# Substitutions in a minibinder against a Microlunatus acetyltransferase

The target is a GNAT family acetyltransferase from Microlunatus, and the binder is a 91-residue miniprotein. All structures and binding changes described here come from computational prediction and are not measurements.

Target sequence: MSVEVRVPRADEAEAVARCQLDCWRDAYAGLVDPARLGPSLDDVAANVERWHAILAGPARVRVAVEDGRLVGFATVRPGADGAPDHLAALYTRRAHWSTGLGQRLLDAVLGGAPATLRVFRDNERAVRFYARNGFVPDGYEGEEPHWGGVEIGMVRTGRSAHPR

Starting design: MELREKPLAGSIQVSKKLAEELEKNKEEAKKFIKETLKEYFKKKGIEIKESDIRKLSFFIDEYSVIWFYGMVIGLFPEDADPRGIIIEVKE

Modelled complex:
Amino acid sequence: MSVEVRVPRADEAEAVARCQLDCWRDAYAGLVDPARLGPSLDDVAANVERWHAILAGPARVRVAVEDGRLVGFATVRPGADGAPDHLAALYTRRAHWSTGLGQRLLDAVLGGAPATLRVFRDNERAVRFYARNGFVPDGYEGEEPHWGGVEIGMVRTGRSAHPR
Amino acid sequence: MELREKPLAGSIQVSKKLAEELEKNKEEAKKFIKETLKEYFKKKGIEIKESDIRKLSFFIDEYSVIWFYGMVIGLFPEDADPRGIIIEVKE
Repeated sequence: MSVEVRVPRADEAEAVARCQLDCWRDAYAGLVDPARLGPSLDDVAANVERWHAILAGPARVRVAVEDGRLVGFATVRPGADGAPDHLAALYTRRAHWSTGLGQRLLDAVLGGAPATLRVFRDNERAVRFYARNGFVPDGYEGEEPHWGGVEIGMVRTGRSAHPR
Repeated sequence: MELREKPLAGSIQVSKKLAEELEKNKEEAKKFIKETLKEYFKKKGIEIKESDIRKLSFFIDEYSVIWFYGMVIGLFPEDADPRGIIIEVKE
């Protein structure tokens, strides 16, 4: 049962979009208001169009593949002019939680680079994962505009495999 | 450098206020993207007109980032690849 982490092909926008919707359902169904989440999960066509745009441009993307099916992905928007990268997404399907796959995706898409991210404050699993990877709260706290709930910002200044 | 048509793609970070305004009118958003790209290319020594940006598609994400793709016509080196555009609008 081997999981491959790789760059998605340009023709995989629909596959990644559907994986994202499945991952959102896995992660957020018990965390955010279902009346607000449900419409997002139903809008497949809009999500596919978003992924066409993401895959066409400067984002770094990695997908995790098991038996021909996408089971996770991660997306980084590179920073301009010395700004840190932004980790826009990091997801694995529920069956792959606590297996190390999320760590493999993070390492593949970001490495030890400085980065920012947003995460739901009440998503304790994700917050602990980012803390283990050197992210600390950066002081941002606000309502997530689509689904509601409180998001926090986190930042990492960079890390290497070894102390300097 | 020769007149060439190239794939175009990138992202533009804008303020939340501007993102909300652009969500209301897709044609205004396309005009904004084209004007922003015209300035971007001008700083790189490449003059383009808004009509040189073709087949433009975009969306605006929850972080007020405009993600766009399309085609651009201009005097480009053969190996130019304008699919890595990242712009920050200070507002």

The binder lays a four-stranded sheet against the target. Its Phe59, Tyr69 and Ala9 meet a target helix running from Glu49 to Ala56, while its Ile86 rests on target loop residues Pro58, Pro78 and Ala80. Target Arg77 lies against binder Val65 and Trp67, hydrogen-bonds to Ser11 and forms a salt bridge with Glu88. Binder Glu62 pairs with target Arg50, and binder Tyr63 contacts target Arg118.

Each mutant is compared with the parent sequence, meaning the best design so far. Substitutions are always in the binder.

## Gly84 to Ser

Gly84 lies in a loop and grazes target Pro58. The Ser mutant gives a predicted gain in affinity and becomes the parent sequence. Contact with Pro58 remains marginal, so the interface does not explain the gain; serine may make the loop less flexible.

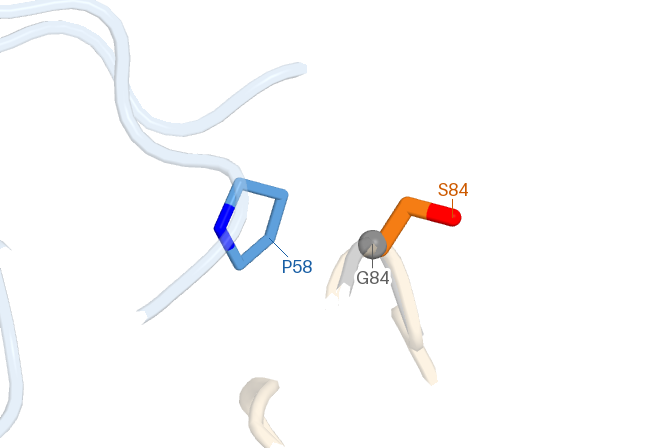
Gly84 to Ser beside target Pro58, with the old side chain in gray, the new one in orange and target residues in blue. Throughout, dashed lines are the polar contacts of just the one model drawn; the text goes by what most predictions agree on, which may be fewer bonds.

## Ser11 to Phe

Ser11, on the first strand, hydrogen-bonds to target Arg77. With Phe here, predicted affinity climbs, and the substitution is retained. The ring lies against target Pro58, Ala59, Arg77 and Pro78. This nonpolar contact apparently outweighs the loss of the hydrogen bond, both salt bridges and the contact between binder Ile86 and target Pro58.

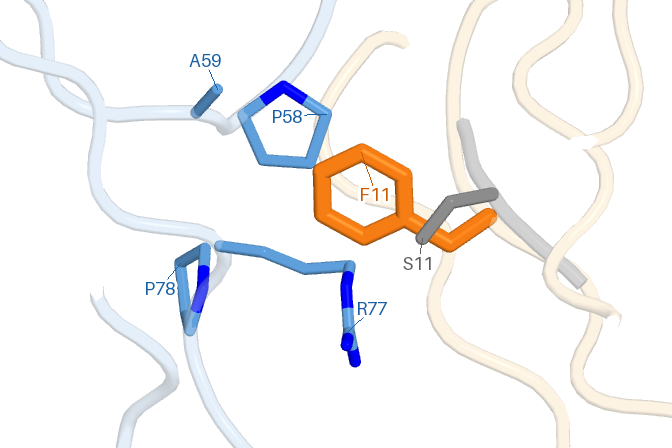
Ser11 to Phe with target Pro58, Ala59, Arg77 and Pro78.

## Tyr69 to Ser

Tyr69, on the third strand, covers target His52, Ala53 and Ala56. The model flags Ser as a likely large loss of affinity, and the parent is kept. Serine scarcely reaches those residues, and binder Ile86 loses target Ala80. The small alanines probably leave a flat helix surface that needs a broad side chain to cover it.

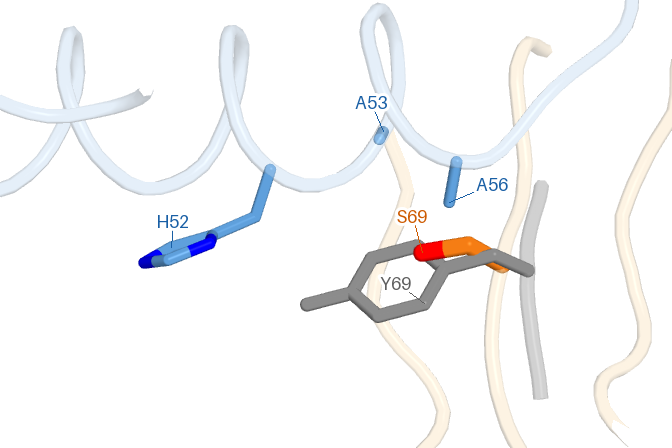
Tyr69 to Ser with target His52, Ala53 and Ala56.

## Phe11 to Thr and Glu88 to Lys

Phe11 contacts target Pro58, Ala59, Arg77 and Pro78, while Glu88, on the fourth strand, now has no stable partner. Modelled together, the substitutions appear to enhance binding, and both are carried forward. Thr11 only brushes target Arg77, Lys88 brushes target Ala80 and Asp81, and binder Ile86 regains target Pro58. The restored packing or a favorable charge near Asp81 may help, but neither substitution can be credited alone.

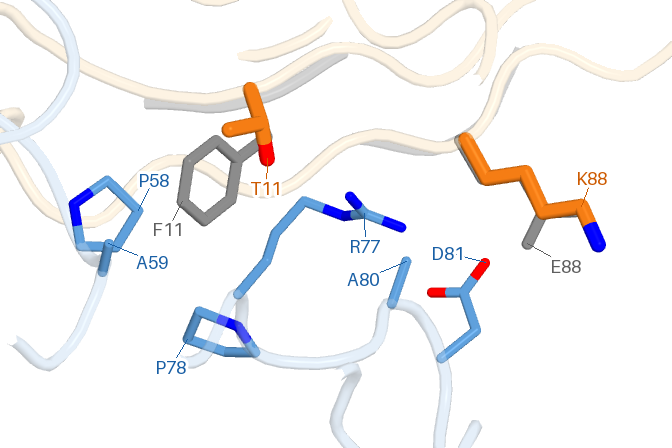
Phe11 to Thr and Glu88 to Lys with target Pro58, Ala59, Arg77, Pro78, Ala80 and Asp81.

## Ile86 to Met

Ile86, on the fourth strand, sits against target Pro58, Pro78 and Ala80. Met is predicted to weaken binding greatly and is discarded. It keeps both prolines but loses Ala80, suggesting that a flexible, unbranched chain fits these loops less well than compact isoleucine.

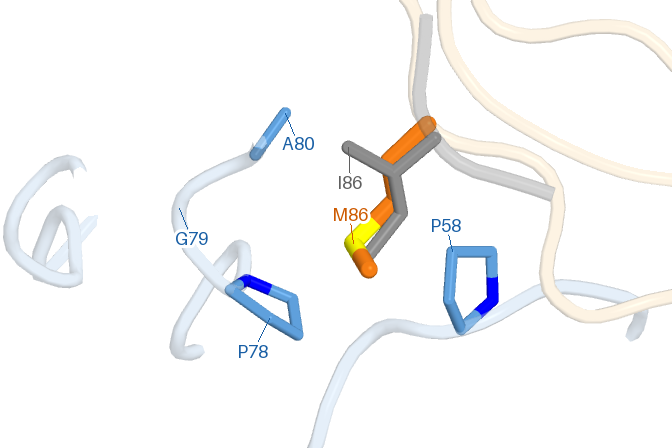
Ile86 to Met with target Pro58, Pro78, Gly79 and Ala80.

## Phe59 to Ile

Phe59, on the second strand, lies across target Arg50, Ala53 and Ile54. With Ile in its place, affinity is expected to decrease sharply, so Phe stays. Isoleucine contacts target Glu49 and Arg50 but misses Ala53 and Ile54, probably lacking the reach and flat face needed for this nonpolar patch.

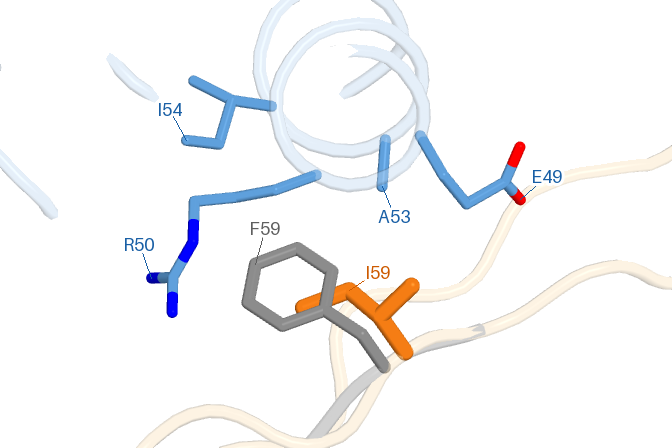
Phe59 to Ile with target Glu49, Arg50, Ala53 and Ile54.

## Ile86 to Lys

Ile86 bridges target Pro58, Pro78 and Ala80. The Lys mutant shows a large predicted loss of affinity and is dropped. The model cannot place it reliably on the target. A flexible, charged side chain plausibly suits this nonpolar site poorly, especially near target Arg77.

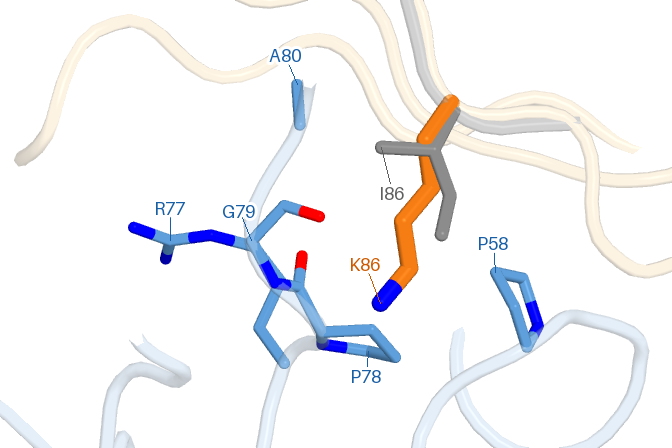
Ile86 to Lys, laid onto the parent's pose, with target Pro58, Arg77, Pro78, Gly79 and Ala80.

## Phe59 to Leu and Ile86 to Asn

Phe59 covers target Arg50, Ala53 and Ile54, and Ile86 meets target Pro58, Pro78 and Ala80. When both are replaced, predicted affinity falls steeply, and the parent stands. No dependable binding arrangement emerges. Losing the ring at one site and adding polarity at the other could each do harm, and this mutant cannot separate them.

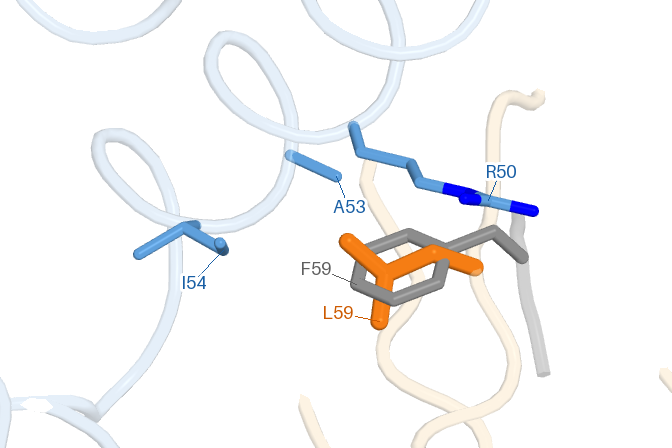
Phe59 to Leu with target Arg50, Ala53 and Ile54.

## Ala9 to Gln

Ala9, on the first strand, rests against target Ala56. Gln is flagged for a probable large loss of affinity and is not retained. The mutant's position on the target is uncertain. Close contact between two alanines likely leaves little room for a longer, polar side chain.

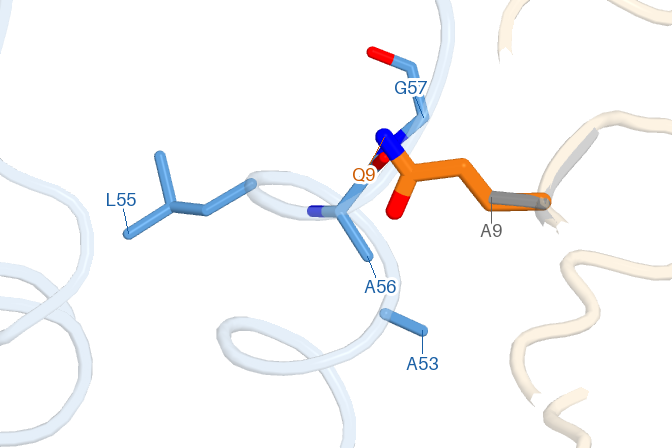
Ala9 to Gln, laid onto the parent's pose, with target Ala53, Leu55, Ala56 and Gly57.

## Tyr69 to Gln

Tyr69 spans target His52, Ala53 and Ala56. In the model, Gln appears to impair binding, and Tyr is kept. Glutamine holds both alanines but loses His52. Its partial coverage of the helix may explain why the penalty is milder than with serine.

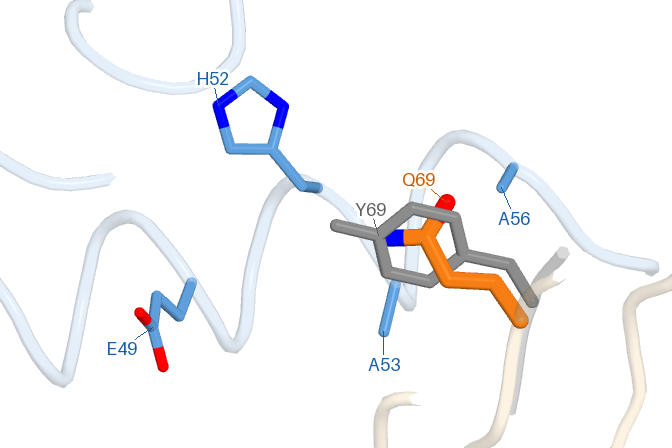
Tyr69 to Gln with target Glu49, His52, Ala53 and Ala56.

## Gly10 to Trp

Gly10, on the first strand, lightly touches target Pro58. Trp is predicted to weaken binding severely, leaving the parent unchanged. No trustworthy complex is obtained. The bulky indole may crowd the target loop or disturb the binder's own sheet.

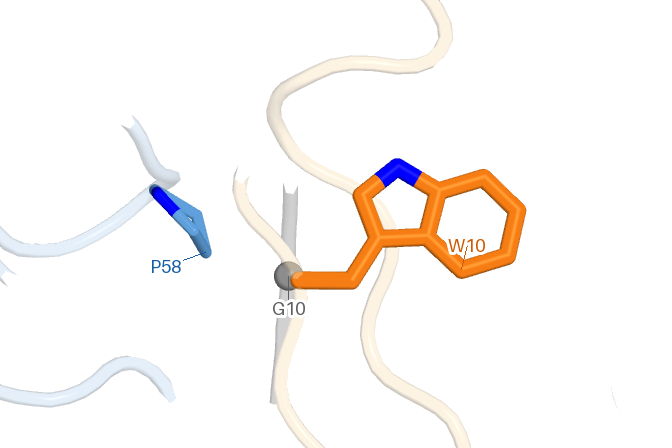
Gly10 to Trp, laid onto the parent's pose, with target Pro58.

## Glu62 to Pro

Glu62, in the loop between the second and third strands, now only skims target Arg50 and His146. With Pro, affinity is expected to increase, and this mutant becomes the parent sequence. Proline settles against target Pro145 and His146. It probably trades a poorly used charge for ring-to-ring contact, and it may also stiffen the turn.

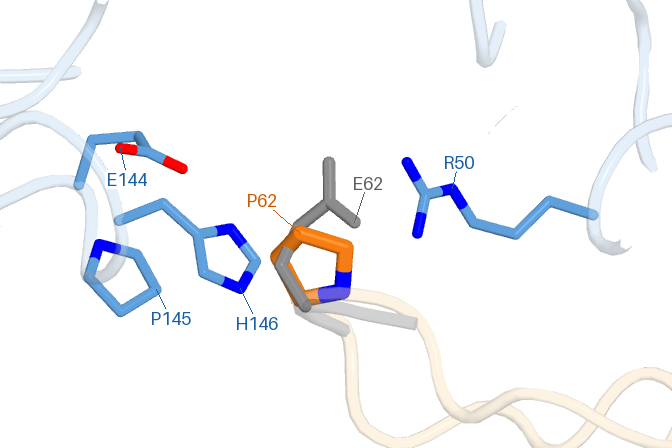
Glu62 to Pro with target Arg50, Glu144, Pro145 and His146.

## Thr11 to Phe

Thr11 makes slight contact with target Arg77. The Phe mutant gives a predicted loss of affinity, so Thr remains. The ring reaches target Pro58, Arg77 and Pro78, and these added contacts do not explain the loss. Phe was favored over Ser earlier, but here it competes with Thr, whose branched side chain suits a strand, in a binder that also carries Pro62 and Lys88.

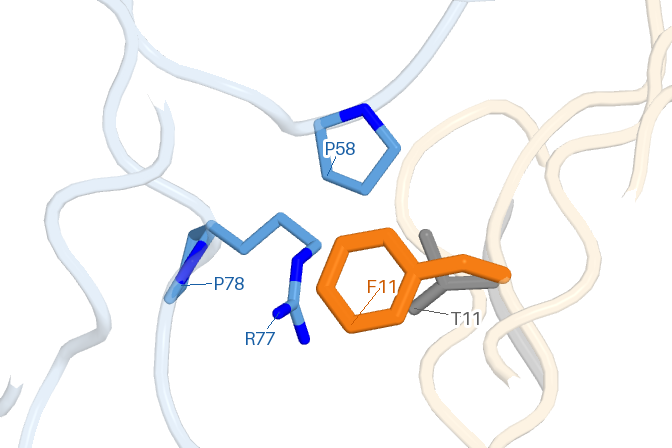
Thr11 to Phe with target Pro58, Arg77 and Pro78.

## Pro62 to His and Tyr69 to Trp

Pro62 contacts target Pro145 and His146, and Tyr69 covers target His52, Ala53 and Ala56. With both substitutions, computed affinity drops sharply, and neither is adopted. The model finds no convincing placement. Histidine may loosen the turn or tryptophan may be too large for the helix face, but their effects cannot be told apart.

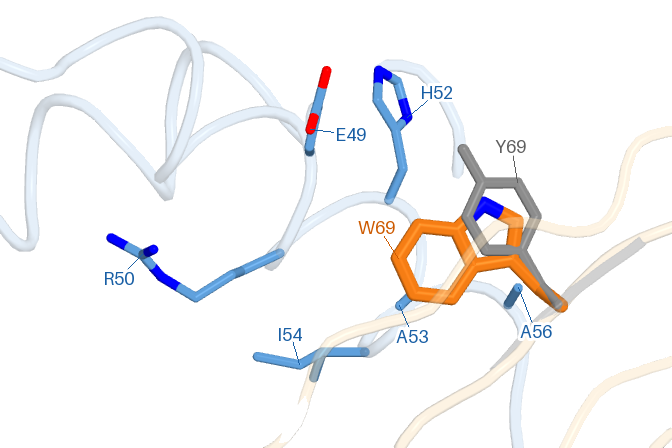
Tyr69 to Trp, laid onto the parent's pose, with target Glu49, Arg50, His52, Ala53, Ile54 and Ala56.

## Gln13 to Glu

Gln13, on the first strand, has no consistent contact with the target. The model flags Glu as probably neutral for affinity, and the parent is kept. Glutamate only grazes target Arg77, apparently too loosely for the opposite charges to matter.

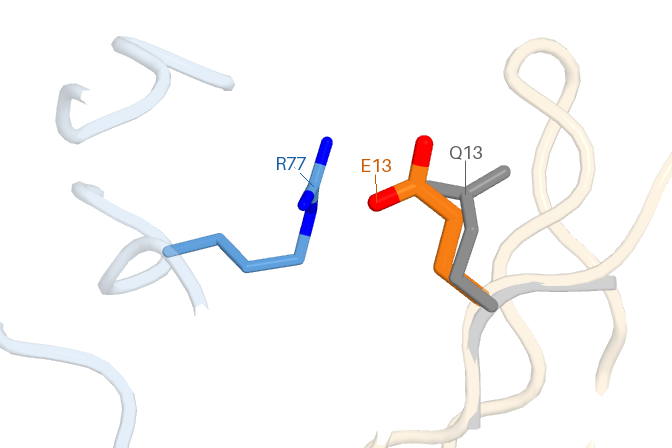
Gln13 to Glu with target Arg77.

## Phe59 to Tyr

Phe59 rests on target Arg50, Ala53 and Ile54. Modelled as Tyr, it appears to impair binding greatly, and the substitution is rejected. The same residues remain in contact, so the contacts alone do not account for the result. The added hydroxyl may be crowded or buried without a hydrogen-bonding partner.

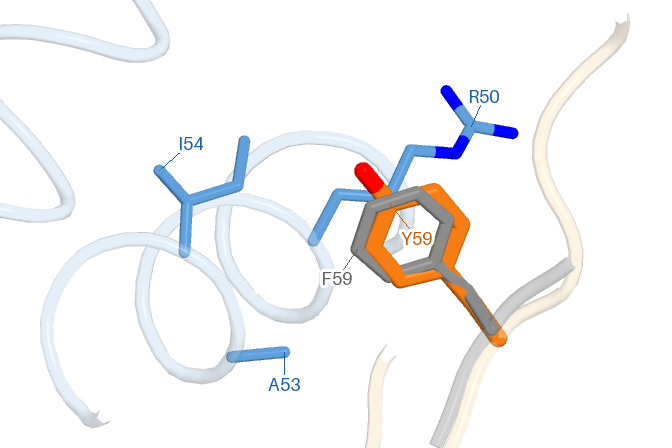
Phe59 to Tyr with target Arg50, Ala53 and Ile54.

## Arg83 to Ala

Arg83, in a loop, brushes target Ala56, Gly57 and Pro58. Ala is predicted to leave binding essentially unchanged and is not carried forward. It makes the same light contacts, suggesting that the long, charged side chain contributes little.

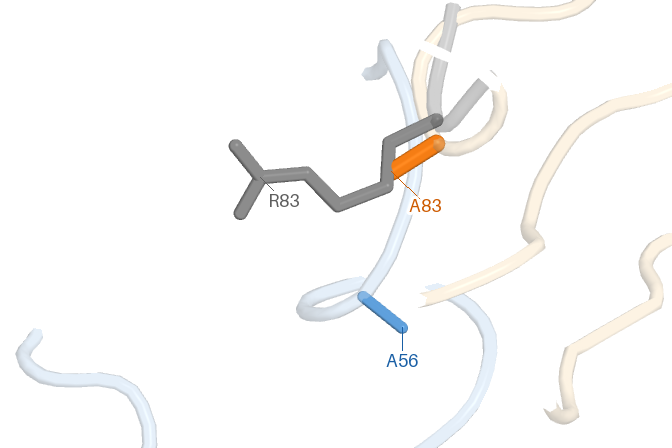
Arg83 to Ala with target Ala56.

## Final design

The best design is the parent sequence established by Glu62 to Pro. It differs from the start by Thr11, Pro62, Ser84 and Lys88. Its predicted binding is far better than that of the starting design, and its interface is modelled with confidence.

Final sequence: MELREKPLAGTIQVSKKLAEELEKNKEEAKKFIKETLKEYFKKKGIEIKESDIRKLSFFIDPYSVIWFYGMVIGLFPEDADPRSIIIKVKE

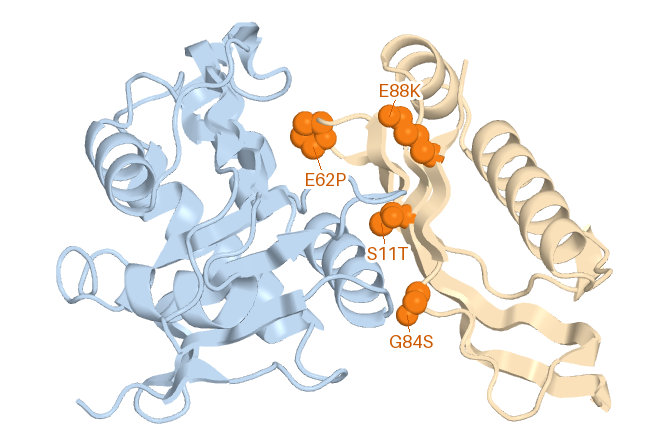
The final complex, with the target in pale blue, the binder in pale orange and side chains that differ from the start as orange spheres.

## What the target wants from a binder

The predictions favor close, mostly nonpolar packing. On the target helix, they favor an unsubstituted aromatic ring at binder Phe59 over Arg50, Ala53 and Ile54, the broad ring of binder Tyr69 over His52, Ala53 and Ala56, and a small binder Ala9 opposite Ala56. On the target loops, they favor a branched binder Ile86 against Pro58, Pro78 and Ala80, and a rigid binder Pro62 against Pro145 and His146.

Binder Tyr63 contacts target Arg118, Val65 contacts target Arg77, and Trp67 contacts target Ile54, Ala59 and Arg77, although these positions are not tested. At the edge, the predictions prefer binder Ser84 to Gly and, in the final background, Thr11 to Phe; Lys88 is supported only together with Thr11. The substitutions at binder positions 13 and 83 make little difference, and the starting salt bridges appear dispensable.

The predictions disfavor bulk at binder positions 9 and 10, an aliphatic side chain or added hydroxyl at 59, smaller polar residues at 69, and flexible or charged side chains at 86.